# Reading a minibinder's interface with shikimate kinase

The binder covers a surface of bacterial shikimate kinase where several helices meet glycine-rich loops, mixing nonpolar side chains with acidic and basic ones. The binder itself is a helical protein of 87 residues. All structures and binding effects described here come from computation rather than experiment.

Target sequence: MDNIVLIGFMGTGKSTVGQHLSERLELEFVDSDEVIEERAGREISSIFAEYGEEYFRDLETEVITDLSRQQRLVISTGGGVVLRQENIEQLRKKGTIILLTAEPEVILDRVKDSDRPLLEVPEPLEKIKEMLADRREYYDITEYKIDTSQMSVAEVVAEIEKIISNEGG

Starting binder sequence: GISLVRQFFRTLVEYVEAYKAGASEEELERLRERMRELLRQMSPEEIKQAGREAGDLAFYIDERKHPDFNPFFAYLVFSALLAEVQQ

Modelled complex:
């Protein structure tokens, strides 16, 4: 079985869906952001702060390249993976890329610890919607899109299984 | 250039962590003023880069794995401070 690759914004459930999917299909679950942090020996926010975005993107590409050479993985990816075409080309070679989406309001509700800054910024939901909209087109790289806004984890997993069955696997 | 953007981003991450840790208002205002000073020095191109990085950080940080750092909060702090400086 080839790899199954989950892309999407934070708050769309990639990690949770990926873990449940891997258990059902008897595949190994891997979170690329965790691999990045293990290799760097530090958290992603610290990598950004100390070394900057380009350094982080290079490390991310190294991790994606290594994962893409393996098989039988469910890979949950960080949000910036789609920003480099090289990452997508590598992942597509031996994997099916599936986009998980959700409405901005659902994403915010699922990311629970943000209420104090929201109270002090004029129209914080609109600011977040703008930020998400500016980046949405980068994710338009697969026909396999699942809107998770009104779906349980089990329902999302079942939809992915249907996609994988139709691909012939 | 990039050094102003780097200094700003380091300060932004520090601010978010201090905020979640319950730092004093005096310490938080010191960090906000440092960020304002950095933003005032930036070219339009540097401001665009700082905004892009702040937004991109929101895409890399899973709050469930990093409960001390809320990336939407970081983006909103950037947005609020920029609006203040551009008045």
């Amino acid at each position: 079985m080839d790899n199954i690759v989950l892309i999407g914004f934070m708050g769309t459930g990639k990690s949770t869906v990926g873990q449940h999917l891997s258990e059902r299909l008897e595949l190994e679950f891997v979170d690329s952001d965790e691999v990045i942090e293990e290799r760097a020996g530090r958290e992603i926010s610290s990598i950004f702060a100390e070394y900057g975005e380009e350094y982080f993107r290079d490390l991310e590409t190294e991790v994606i390249t290594d994962l893409s050479r393996q098989q039988r993985l469910v890979i949950s990816t960080g949000g910036g993976v789609v920003l480099r075409q090289e990452n997508i080309e590598q992942l597509r070679k031996k994997g099916t890329i599936i986009l998980l989406t959700a409405e901005p309001e659902v994403i915010l509700d699922r990311v629970k610890d943000s209420d104090r800054p929201l109270l002090e910024v004029p129209e914080p939901l609109e600011k977040i919607k703008e930020m998400l909209a500016d980046r949405r087109e980068y994710y338009d790289i697969t026909e396999y899109k699942i809107d998770t806004s009104q779906m349980s984890v089990a329902e999302v997993v079942a939809e992915i299984e249907k996609i994988i069955s139709n691909e012939g696997g | 250039g990039i050094s102003l953007v780097r200094q700003f981003f380091r300060t932004l991450v520090e601010y978010v962590e201090a905020y979640k840790a319950g730092a004093s208002e005096e310490e938080l205002e010191r960090l906000r003023e440092r960020m304002r000073e950095l933003l005032r020095q930036m070219s339009p191109e540097e401001i665009k880069q700082a905004g892009r990085e702040a937004g991109d950080l929101a895409f890399y940080i899973d709050e469930r794995k990093h409960p001390d750092f809320n990336p939407f909060f970081a983006y909103l702090v950037f947005s609020a401070l920029l609006a203040e400086v551009q008045q």

Each variant makes one or more replacements in the baseline, the best binder design so far, and is compared with it.

## Charged positions on helices 3 and 4

Q: Could D56A boost the binder's affinity for the target?

A: Yes, a large gain is predicted, and this variant becomes the baseline. Binder Asp56 forms salt bridges with target Arg57 and Arg135 but lies near the acidic target Glu53. Alanine gives up those bridges and rests against target Phe48. Relief from repulsion and a nonpolar contact may outweigh the loss.

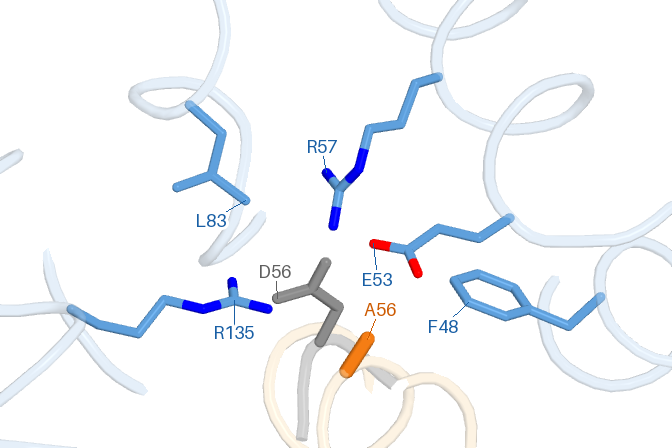
D56A, with the old side chain gray, the new one orange, and target residues including Phe48, Glu53, Arg57 and Arg135 blue. These views use one predicted model apiece and draw its polar contacts as dashes; a bond that most other predictions lack is treated as absent in the text.

Q: Were the binder to carry E84R, how would it fare?

A: Likely on par with the baseline, which stays. On helix 4, binder Glu84 has no stable partner, whereas arginine pairs with target Glu120. Such a bridge may add little if water competes for the charges.

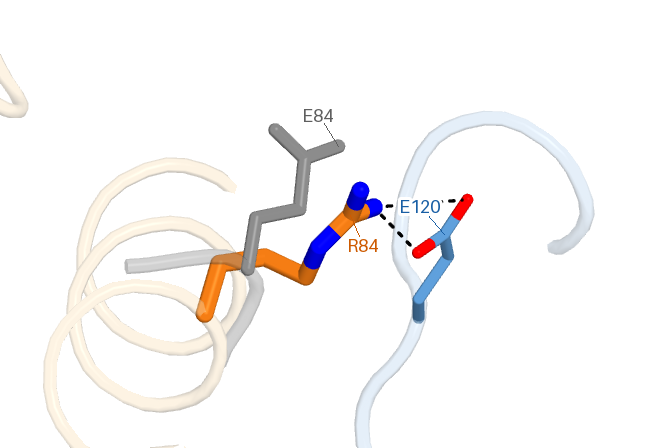
E84R beside target Glu120.

Q: Does the E53K variant bind less well than the baseline?

A: Yes, it is predicted to bind far less well. On helix 3, lysine turns a contact with target Glu53 into a salt bridge. However, binder Arg10 loses its bridge to target Glu50, and binder Phe59 loses target Met10 and Leu132, which may cost more.

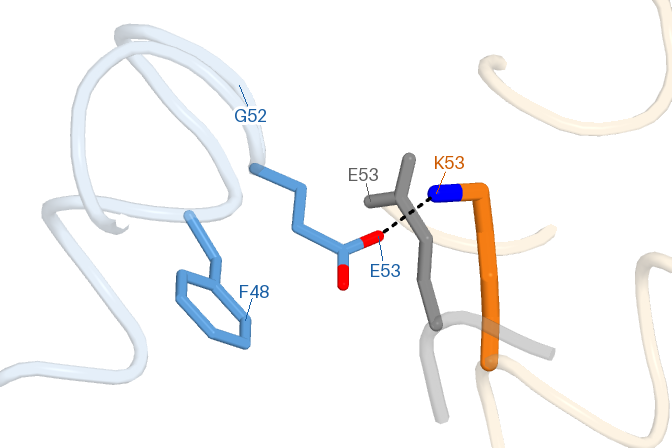
E53K with target Phe48, Gly52 and Glu53.

## Aromatic side chains and the loop after helix 3

Q: Is binding lost with F59I, I61V and E84R?

A: Yes, predicted binding declines. On helix 3, binder Phe59 lies against target Phe9, Met10, Gly79, Leu132 and Arg135. Isoleucine loses Leu132 and a backbone hydrogen bond to Gly79, while binder Val61 and Arg84 make little or no contact. The smaller, branched side chain may fill the site poorly, though its effect is not isolated.

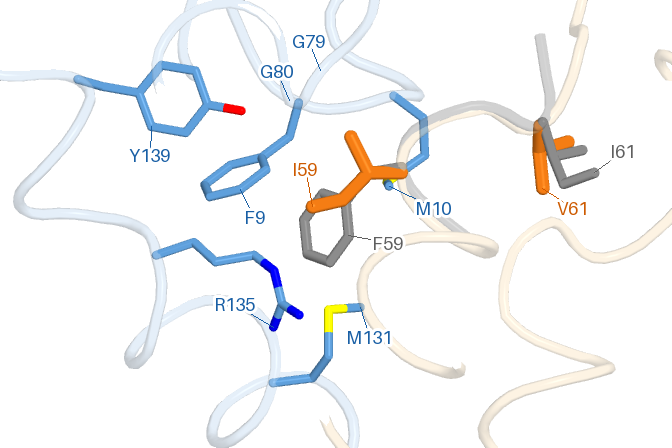
F59I and I61V with target Phe9, Met10, Gly79 and Arg135.

Q: Could F59I and E84R, without I61V, strengthen binding?

A: No, they likely weaken it greatly. Binder Ile59 shows the same losses and also lets go of target Met10, while binder Arg84 finds no lasting partner. Poorer packing is again a plausible cause.

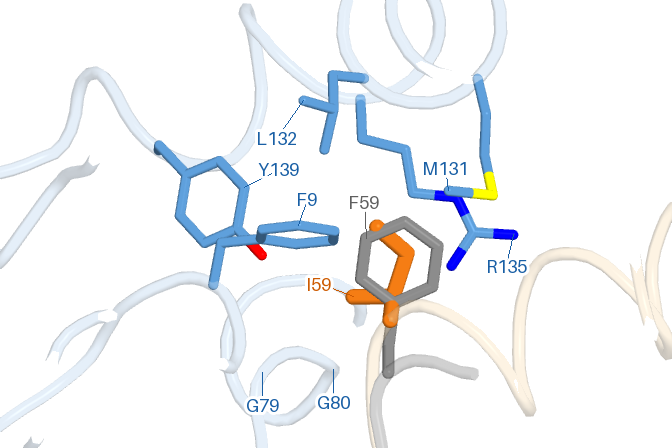
F59I with target Phe9, Gly79, Leu132 and Arg135.

Q: How would a binder carrying I61V, F73L and E84R fare?

A: Likely far worse than the baseline. On helix 4, binder Phe73 grazes target Asp115 and Leu119, whereas leucine settles against target Leu118. Binder Val61 only brushes target Met10, and binder Arg84 stays unpaired. These contacts do not explain the drop.

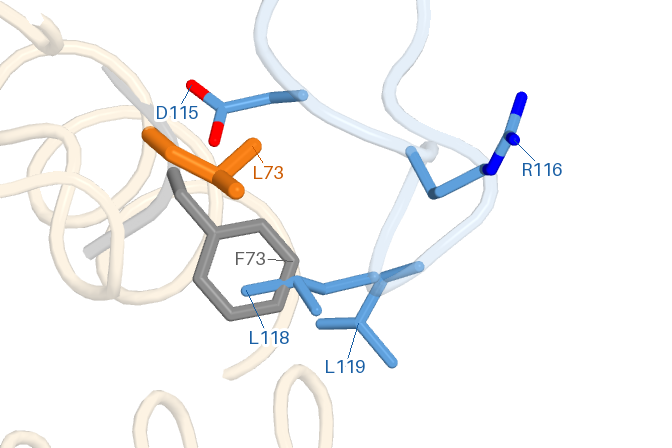
F73L with target Asp115, Leu118 and Leu119.

## Helix 1 and the end of helix 4

Q: Does the variant with F9M and S79L bind less well?

A: No, it is predicted to bind better and becomes the baseline. On helix 1, binder Phe9 meets target Phe48 and Ala49, while methionine hardly reaches Ala49. On helix 4, binder Ser79 only skims target Val121, while leucine lies against both Val121 and Lys127. That added nonpolar contact could explain the gain, but neither replacement is tested alone.

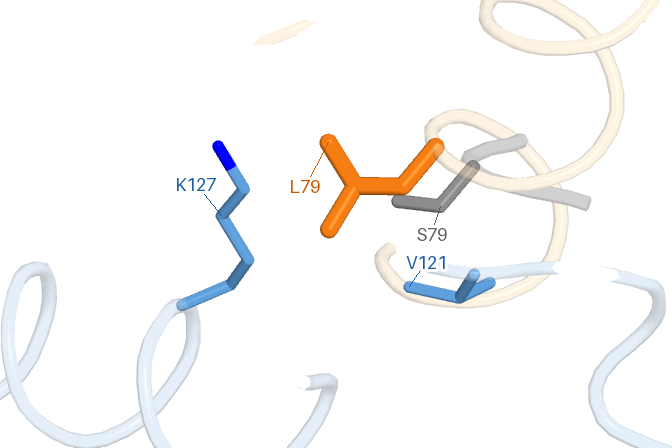
S79L with target Val121 and Lys127.

Q: Is binding lost with I61V and E84R?

A: No, a gain is predicted, and both replacements are carried forward. Binder Arg84 gains a bridge to target Glu120, while loop position 61 has no persistent contact before or after. The same bridge left an earlier baseline level, so the contacts do not settle why this pair helps.

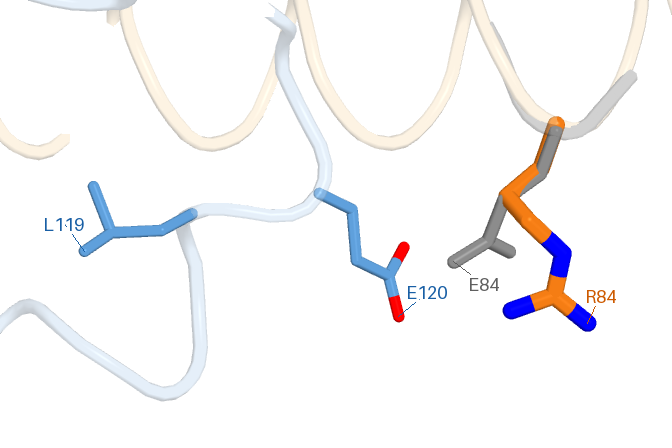
E84R with target Leu119 and Glu120.

## Helix 3 and its surroundings

Q: Could R32A, G55E and F59I boost affinity?

A: No, they likely reduce it sharply. Binder position 32, on helix 2, stays off the target. Where binder Gly55 grazes target Met131, glutamate presses against it and bridges to target Arg135. Binder Ile59, however, loses target Phe9, Met131, Leu132 and the hydrogen bond to Gly79, which may outweigh the new bridge.

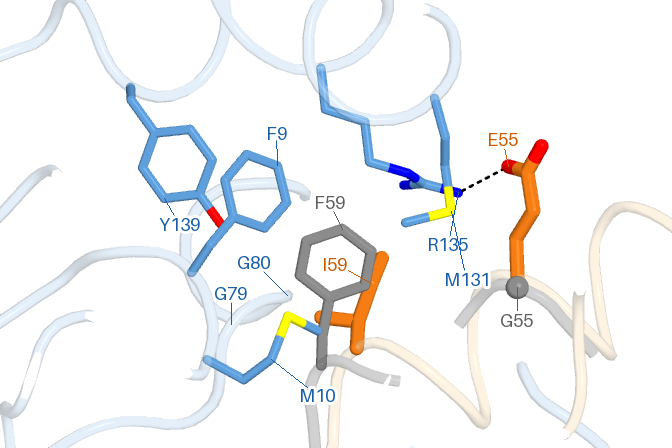
F59I and G55E with target Phe9, Gly79, Met131 and Arg135.

Q: Were the binder to carry E17K, F59I and F73L, how would it compare?

A: Likely worse than the baseline. On helix 1, binder Lys17 turns a like-charge approach to target Glu43 into a salt bridge, and binder Leu73 meets target Asp115 and Leu119 more fully than phenylalanine does. Yet binder Ile59 keeps only target Gly79 and Arg135, possibly masking any benefit.

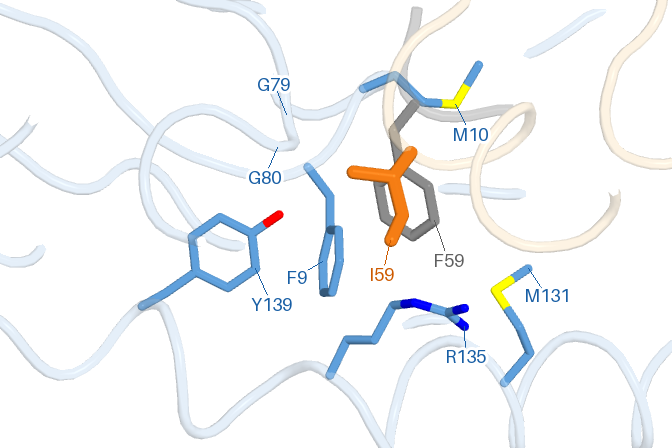
F59I with target Phe9, Met10, Gly79 and Arg135.

Q: Does the variant with K48E and F59I bind less well?

A: Yes, it is expected to bind far less well. Binder position 48, on helix 3, has no stable target contact with either charge. Binder Ile59 again loses target Phe9, Met131, Leu132 and the backbone hydrogen bond. F59I is never tested alone, but its repeated presence in poorer variants suggests that this site prefers the broad ring.

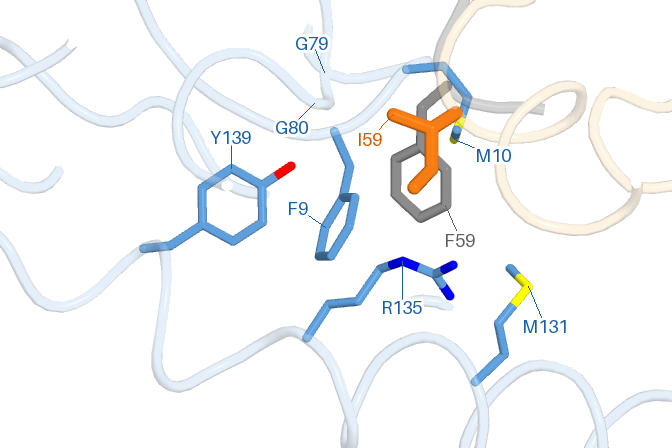
F59I with target Phe9, Met10, Met131 and Arg135.

Q: Is binding lost with E17K, Y60E and P71G?

A: No, modelled binding improves, and all three enter the baseline. Binder Lys17 again bridges to target Glu43. Binder Tyr60 hydrogen-bonds to target Arg57; glutamate makes this a salt bridge and retains a hydrogen bond to the backbone of target Gly80, although it sits near the acidic target Asp33 and Glu60. On helix 4, binder Gly71 gives up proline's contacts with target Met10 and Arg110. The new charge pairs may outweigh these costs, but the credit cannot be divided.

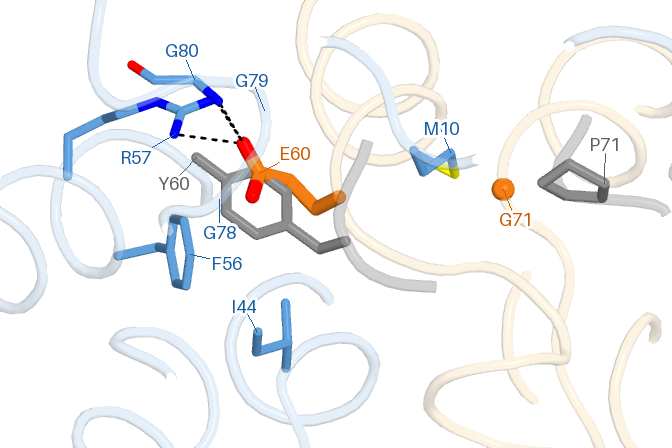
Y60E and P71G with target Met10, Phe56, Arg57 and Gly80.

## Nonpolar contacts along helix 3, the loop and helix 4

Q: Could F69H, F72L and L76A tighten binding?

A: No, they likely weaken it greatly. In the loop, binder His69 keeps phenylalanine's contact with target Ser45 and adds a hydrogen bond. On helix 4, binder Leu72 holds target Ile128 but loses Met131, and binder Ala76 trades target Leu119, Pro124 and Ile128 for Leu118. The smaller side chains probably leave this nonpolar patch poorly covered.

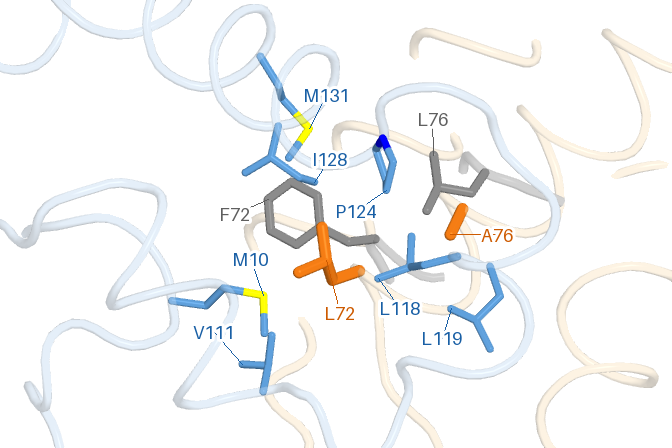
F72L and L76A with target Leu118, Leu119, Pro124, Ile128 and Met131.

Q: How would the binder fare with G55V, L57H and E60N?

A: Likely far worse than the baseline. Binder position 55 still only grazes target Met131. Binder His57 puts a polar ring where leucine meets target Phe48, and also reaches target Ser45. Binder Asn60 reduces the salt bridge with target Arg57 to a hydrogen bond and loses the bond to target Gly80. Lost charge pairing and added polarity could both contribute.

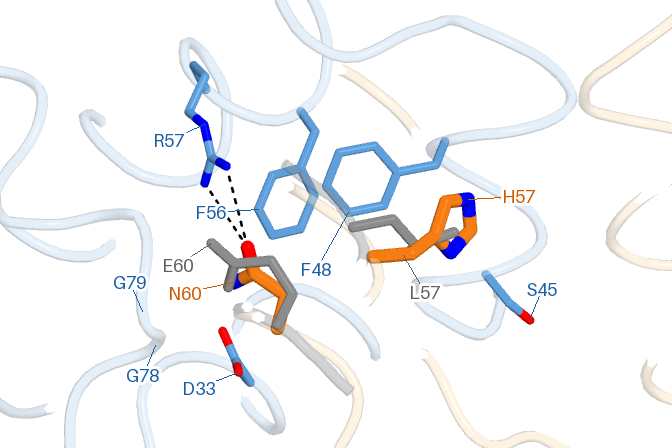
E60N and L57H with target Ser45, Phe48, Phe56 and Arg57.

Q: Does the variant with L57I and V61L bind less well?

A: Yes, weaker binding is predicted. Binder Ile57 keeps target Phe48, and binder Leu61 keeps target Ile44 while adding Ser45. Elsewhere, binder Lys65, His66 and Phe73 lose contacts with target Asp33, Glu37 and Leu119, respectively, so the altered shapes may shift the loop.

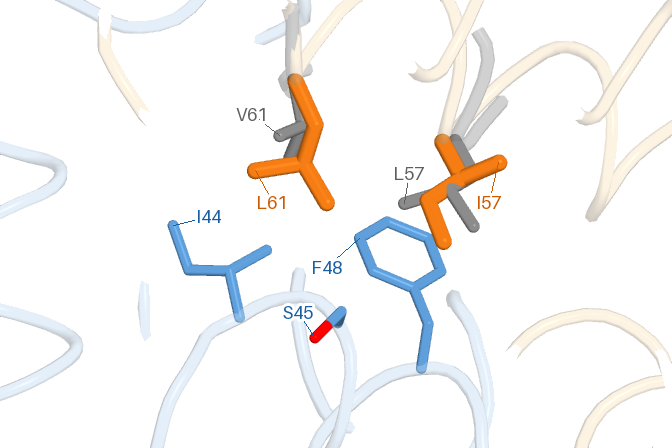
V61L and L57I with target Ile44, Ser45 and Phe48.

## The whole interface

The best design carries F9M, E17K, D56A, Y60E, I61V, P71G, S79L and E84R. It is predicted to bind far better than the start, and its interface is modelled with confidence.

Final binder sequence: GISLVRQFMRTLVEYVKAYKAGASEEELERLRERMRELLRQMSPEEIKQAGREAGALAFEVDERKHPDFNGFFAYLVFLALLARVQQ

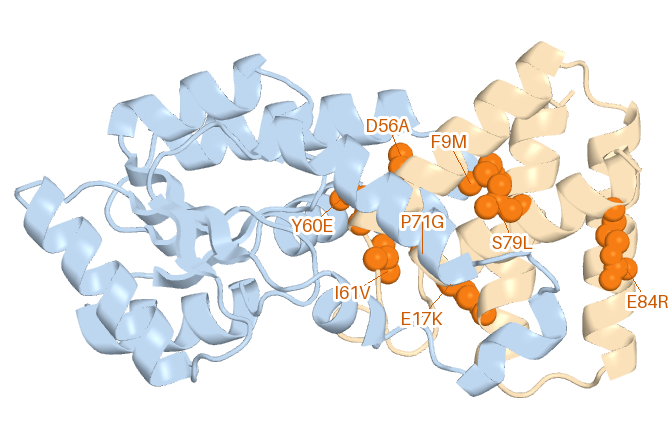
The final complex, with the target pale blue, the binder pale orange and the side chains that differ from the start as orange spheres.

The predictions favor a largely nonpolar face on binder helix 3: Ala56 and Leu57 against target Phe48, and an aromatic Phe59 against target Phe9, Met131, Leu132 and Arg135. On helix 4, they favor bulky nonpolar side chains at binder positions 72, 76 and 79, covering the target patch from Leu119 to Met131.

Around these contacts, the favored design pairs binder Lys17, Glu60 and Arg84 with target Glu43, Arg57 and Glu120, respectively. Those replacements bring gains as members of groups; only D56A is shown to help alone.

The predictions argue against aspartate at binder position 56 and lysine at 53. With less certainty, because the replacements come in combination, they also disfavor isoleucine at 59, leucine at 73, replacing Leu57, and shrinking positions 72 and 76. Above all, they suggest avoiding a new salt bridge that comes at the expense of nonpolar packing.